Interviewer: The target is the phosphocarrier protein HPr from Clostridia.

Target sequence: MIYKELVITNDDGLKAKAAASFVQVANQFDSQILIEFSNKKINAKSIMGLLSLGVKKGESIYVFANGSDEKDSVEALAELVENGFGE

Starting minibinder: SEGDRFLRRLSPATRRLIRAEASAAFDLAIADARRRGRGSSELERLRREFPRALRRREARELRDVLRRAIRASTSPQAREMFEAMRYVLAEN

Here is the predicted structure of the unmutated complex.
Amino acid sequence: MIYKELVITNDDGLKAKAAASFVQVANQFDSQILIEFSNKKINAKSIMGLLSLGVKKGESIYVFANGSDEKDSVEALAELVENGFGE
Amino acid sequence: SEGDRFLRRLSPATRRLIRAEASAAFDLAIADARRRGRGSSELERLRREFPRALRRREARELRDVLRRAIRASTSPQAREMFEAMRYVLAEN
């Protein structure tokens, strides 16, 4: 099990398009992936879960991954976030 | 397409989650339409079509169902959910 803090830097935060990109990447991996924000933990593969968090620009989320590809999954999600969700 | 690849890679658990989330989005949209005094029959038909299209794993068909759902819905929450799902199934 590993985790990493990611800062959301895109203007719209984790709204429709960014949330979709996050879910799409998360679903490439077999690991269980959870997102923690404001004392909520949700399944990173859930569109509803991500949208429910209400994460805005400048806020941080914690990504937890547990599985055979946990390192690769966190690295991919970190890259997506750092790239601003492809703008 | 990226949408077709996404659908092919879905685990059974993730497919069940997508089905449940779509059902919840349609319920929100239908409740909103009824509260506003609007007809909900198109949304009710699309709610039945979505799981059928998901079983066929056809990204184009699912995108079309979602596009029509967005057009038929006035609920901001439901529209955002439908839009997010449509982006997941994008052609690009």

Designer: All structures and outcomes here are computed rather than measured, so real binding may differ.

Interviewer: Does E to D at binder position 21 give the target a stronger partner?

Designer: Yes, a stronger predicted partner, and it becomes the current lead. The starting design has no reliable placement, whereas D21, in helix 2, hydrogen bonds to target S46 and the I47 backbone and rests against M48. The shorter acid may suit those donors.

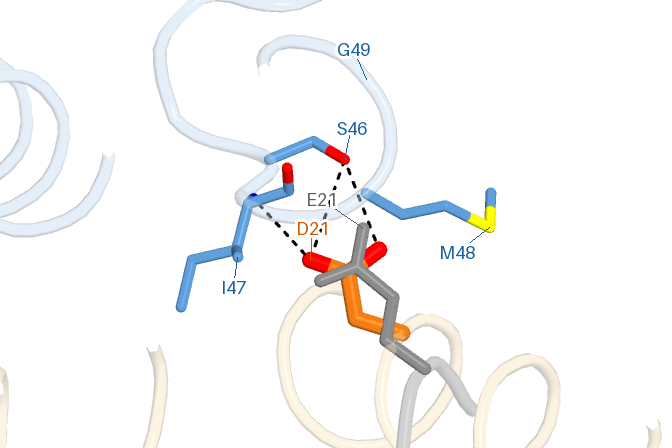
E to D at position 21 near target S46, I47 and M48, with the old side chain gray, the new one orange and target residues blue. Each close-up shows one of several predicted models, with close polar atoms joined by dashes; some don't hold up in repeat predictions, and the text doesn't count them.

Interviewer: Predict the consequence of V to L at position 88 for target engagement.

Designer: Probably stronger engagement, so it carries forward. In helix 5, valine meets target A20, Q24 and I47. Leucine also reaches V23, likely filling this largely nonpolar patch better, though a backbone hydrogen bond to Q24 goes. Binder T14 also gains contact with target N27.

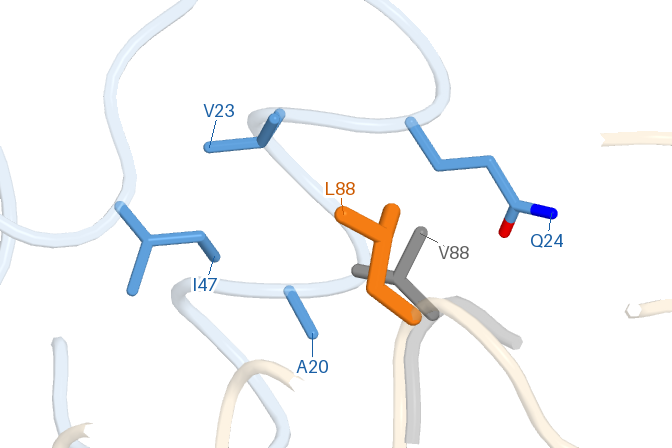
V to L at position 88, with target A20, V23, Q24 and I47.

Interviewer: Would you keep or drop A to W at position 84?

Designer: Drop it; predicted binding suffers badly. The alanine in helix 5 sits against target A16 and I47, and with tryptophan the binder has no dependable placement. There seems to be no room for so large a ring.

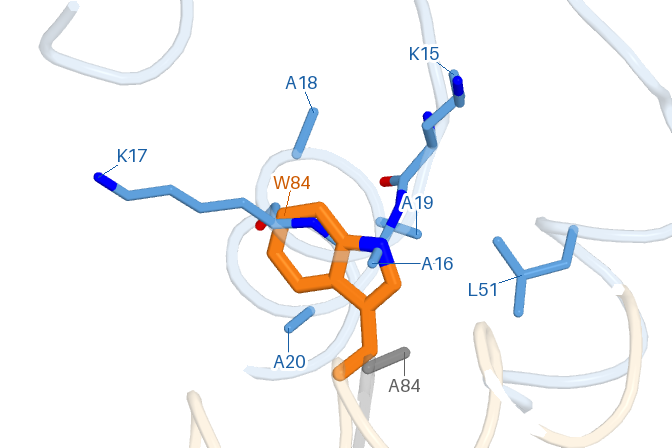
A to W at position 84, laid onto the earlier design's pose, with target A16, A19, A20 and L51.

Interviewer: Does Y to S at position 87 make a stronger partner?

Designer: No, a much weaker one is expected. Tyrosine lies against target A16 and K17, while serine only grazes K17 and A20. Losing the ring's broad surface is the likely cost.

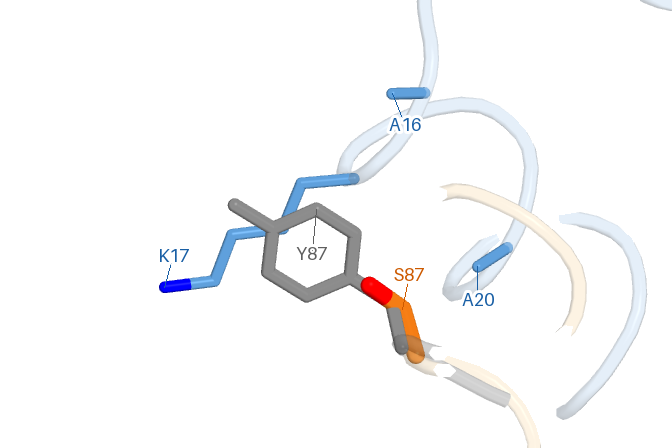
Y to S at position 87, with target A16, K17 and A20.

Interviewer: What happens to engagement with E to F at position 2, E to Q at position 80 and L to F at position 88?

Designer: Probably much weaker engagement, so none is kept. Beforehand, binder E2 brushes target Q24, binder E80 meets target K15, A16 and L51 and hydrogen bonds to the A16 backbone, and binder L88 fills its patch. The variant cannot be placed with confidence, and no single substitution can be blamed.

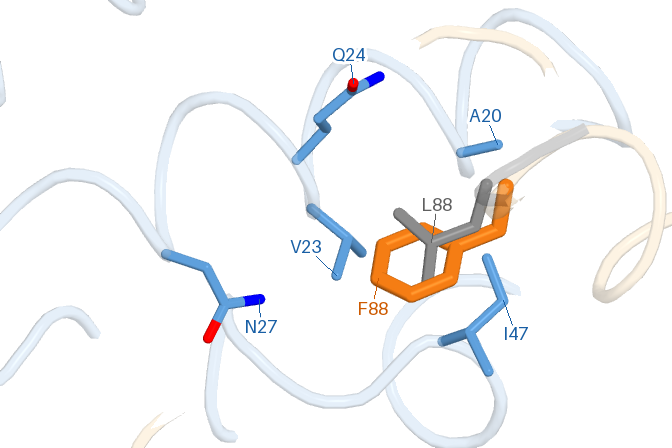
L to F at position 88, with target A20, V23, Q24 and I47.

Interviewer: Would you keep T to Q at position 14 with A to E at position 24?

Designer: Keep both; modelled binding improves. Threonine already hydrogen bonds to target N27, and the longer glutamine bonds to its backbone too. Binder position 24 touches target M48 either way. The added bond may help, but the substitutions come together.

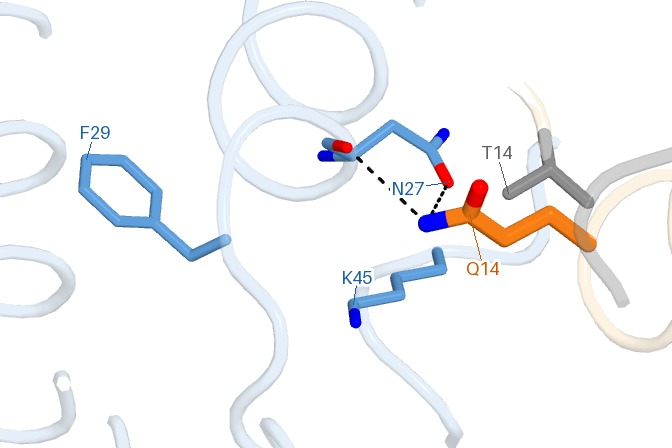
T to Q at position 14, with target N27, F29 and K45.

Interviewer: Is M to E at position 81 a stronger partner than the current lead?

Designer: No, it is predicted to be far weaker. Both side chains lie against target M48 and L51, so the contacts alone don't explain it. Burying a charge against these hydrophobic residues is probably costly.

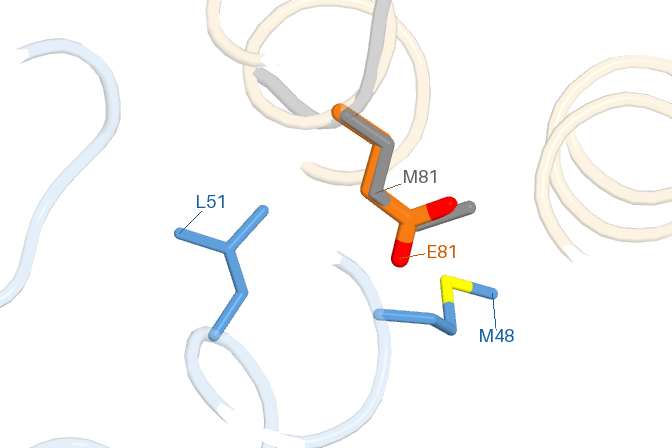
M to E at position 81, with target M48 and L51.

Interviewer: Predict the effect of E to P at position 80.

Designer: Probably weaker engagement, so glutamate stays. It hydrogen bonds to the target's A16 backbone and contacts A16 and L51, while proline only skims L51. Proline cannot supply that bond and may also disturb helix 5.

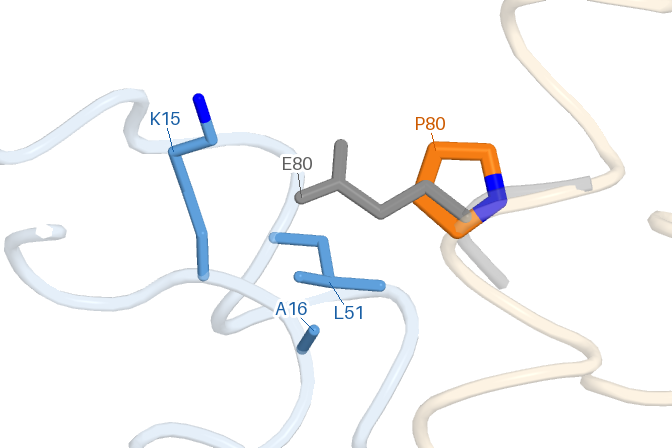
E to P at position 80, with target K15, A16 and L51.

Interviewer: Keep or drop L to R at position 28?

Designer: Either way; predicted binding hardly shifts, and leucine stays. Both residues just brush target M48, suggesting a tolerant spot at the interface's edge.

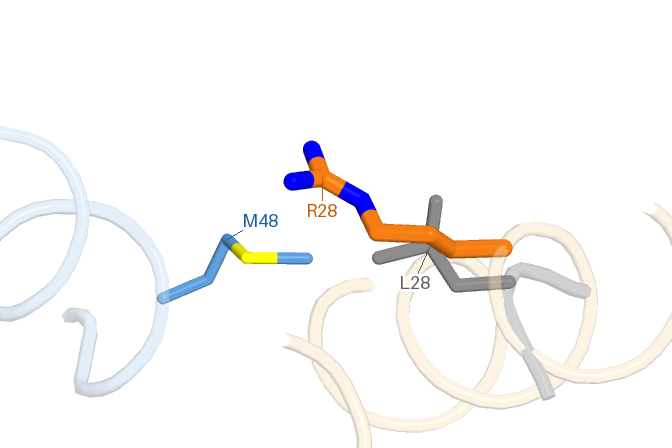
L to R at position 28, with target M48.

Interviewer: Could you check whether E to S at position 80 gives a stronger partner?

Designer: It gives a far weaker one in the prediction. Like proline, serine loses the bond to target A16 and scarcely reaches L51. Being polar seems insufficient without glutamate's length or charge.

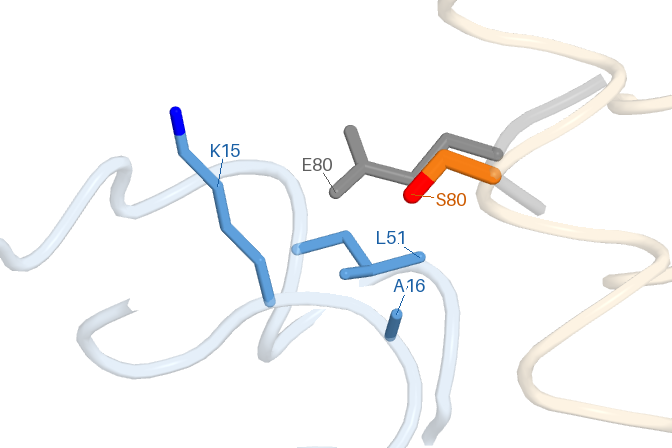
E to S at position 80, with target K15, A16 and L51.

Interviewer: How does engagement respond to L to Q at position 28, A to V at position 84 and Y to H at position 87?

Designer: It probably weakens, so the current lead stands. Binder Q28 loses touch with the target, V84 adds target A19, A20 and L51, and H87 trades target A16 for A20. Meanwhile, binder E80 loses its hold on target A16, and binder M81 leaves target L51. Valine may crowd out these contacts, though its effect is not isolated.

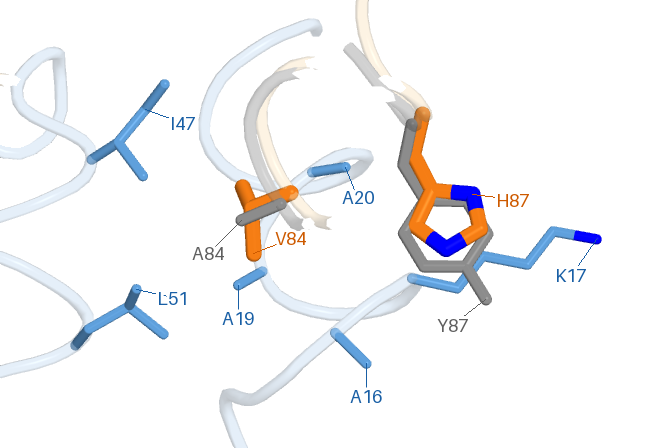
A to V at position 84 and Y to H at position 87, with target A16, K17, A19, A20, I47 and L51.

Interviewer: Would you keep L to Q at position 17 with S to T at position 75?

Designer: Keep both; computed binding improves greatly. Leucine leans on target K45, whereas glutamine hydrogen bonds to N43 and meets S46, plausibly suiting this polar patch. Binder loop position 75 makes no lasting contact either way. Binder A25 and A84 gain target M48 and L51, respectively. Binder F6 and L88 lose target N27 and A20, and binder D21 loses a bond to the target's M48 backbone. Neither substitution can take sole credit.

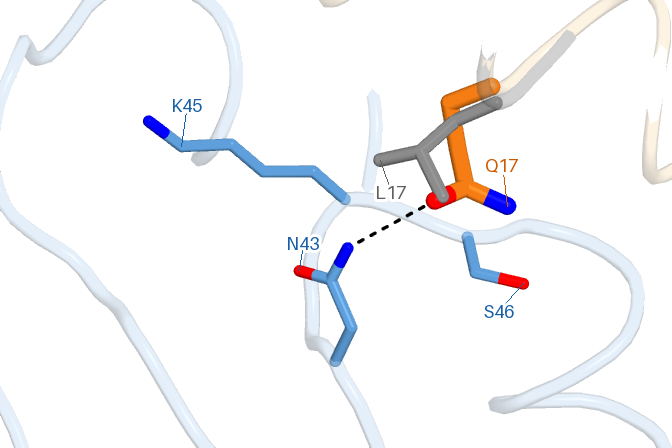
L to Q at position 17, with target N43, K45 and S46.

Interviewer: Does L to I at position 10 give a stronger partner?

Designer: No, an equivalent one is expected, and leucine stays. Neither side chain holds a steady target contact from this loop.

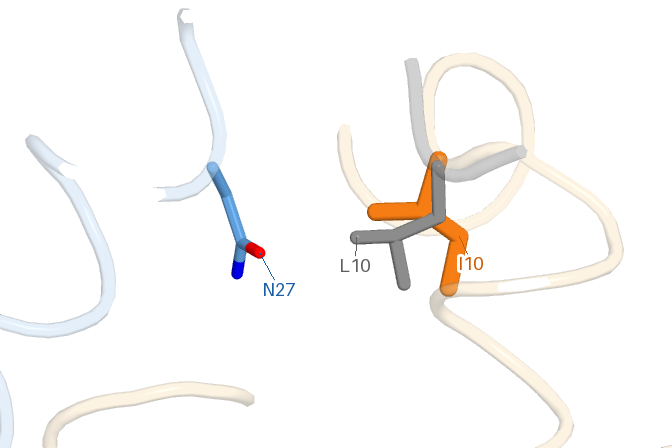
L to I at position 10, with target N27.

Interviewer: Predict the consequence of E to A at position 2, D to E at position 4 and M to L at position 85.

Designer: Probably stronger engagement, and all three carry forward. Leucine settles against target I47, which methionine only grazes. In helix 1, binder A2 now brushes target Q24, position 4 remains out of contact, and binder F6 regains target N27. Closer hydrophobic packing is a plausible cause, but it is not isolated.

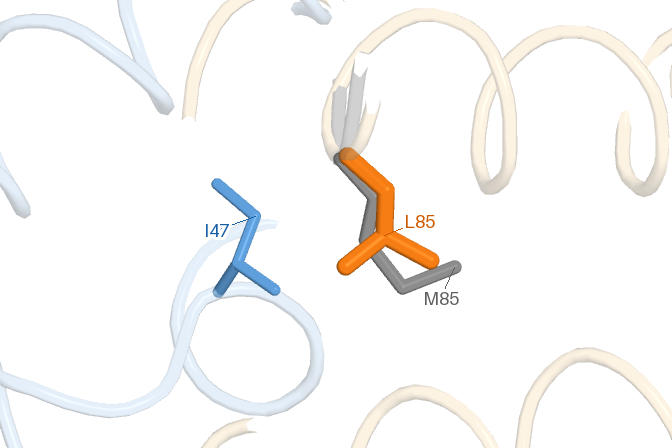
M to L at position 85, with target I47.

Interviewer: Keep or drop A to V at position 2 with Q to R at position 17?

Designer: Either way; expected binding is about the same, so the current lead stays. Position 2 still skims target Q24. Arginine hydrogen bonds to target N27 instead of N43 and adds K45, while binder D21 loses packing against target S46. The gains and losses may cancel.

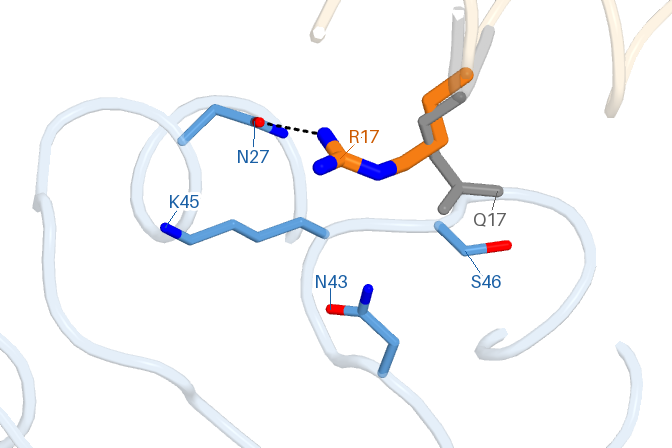
Q to R at position 17, with target N27, N43, K45 and S46.

Interviewer: Does Q to P at position 17 with D to E at position 21 make a stronger partner?

Designer: No, an equivalent one by prediction, and neither is adopted. Binder E21 preserves the bonds to target S46 and the I47 backbone, but proline gives up target N43 and S46. Binder Q14 loses target N27, and target M48 exchanges binder E24 for L85. The contacts don't explain why these losses cost so little. Aspartate's earlier advantage apparently depends on the surrounding sequence.

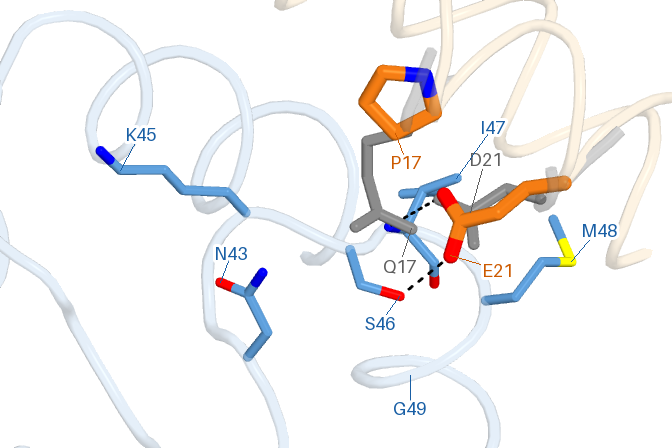
D to E at position 21 and Q to P at position 17, with target N43, K45, S46, I47 and M48.

Interviewer: Which design is best overall?

Designer: The one carrying A2, E4, Q14, Q17, D21, E24, T75, L85 and L88. It has a confidently modelled interface and is predicted to bind far better than the start.

Final sequence: SAGERFLRRLSPAQRRQIRADASEAFDLAIADARRRGRGSSELERLRREFPRALRRREARELRDVLRRAIRASTTPQAREMFEALRYLLAEN

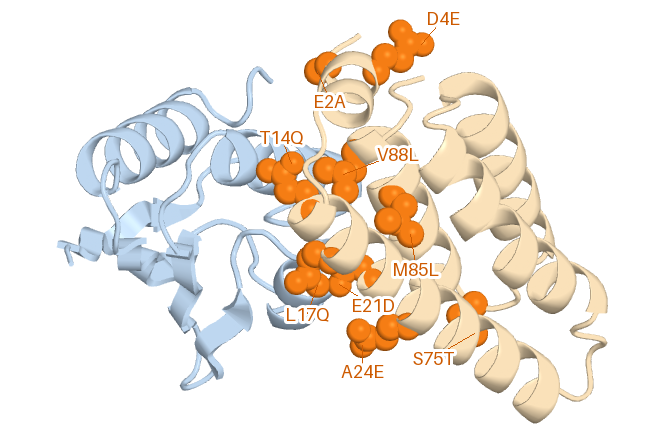
The final complex, with the target pale blue, the binder pale orange and side chains that differ from the start as orange spheres.

Interviewer: What does this target want from a binder?

Designer: The predictions favor a mostly hydrophobic helix 5 face over target A16, A20, V23, I47, M48 and L51. That means nonpolar M81, small A84, aromatic Y87 and leucines at 85 and 88, with E80 reaching the target's A16 backbone.

On helix 2, they favor an acid at 21 to bond with target S46 and the I47 backbone. Glutamines at 14 and 17 suit target N27 and N43, though those bonds appear dispensable in some settings. Binder positions 10 and 28 tolerate the substitutions tried. The predictions argue against bulk at 84, an acid at 81, a small residue at 87, and serine or proline at 80.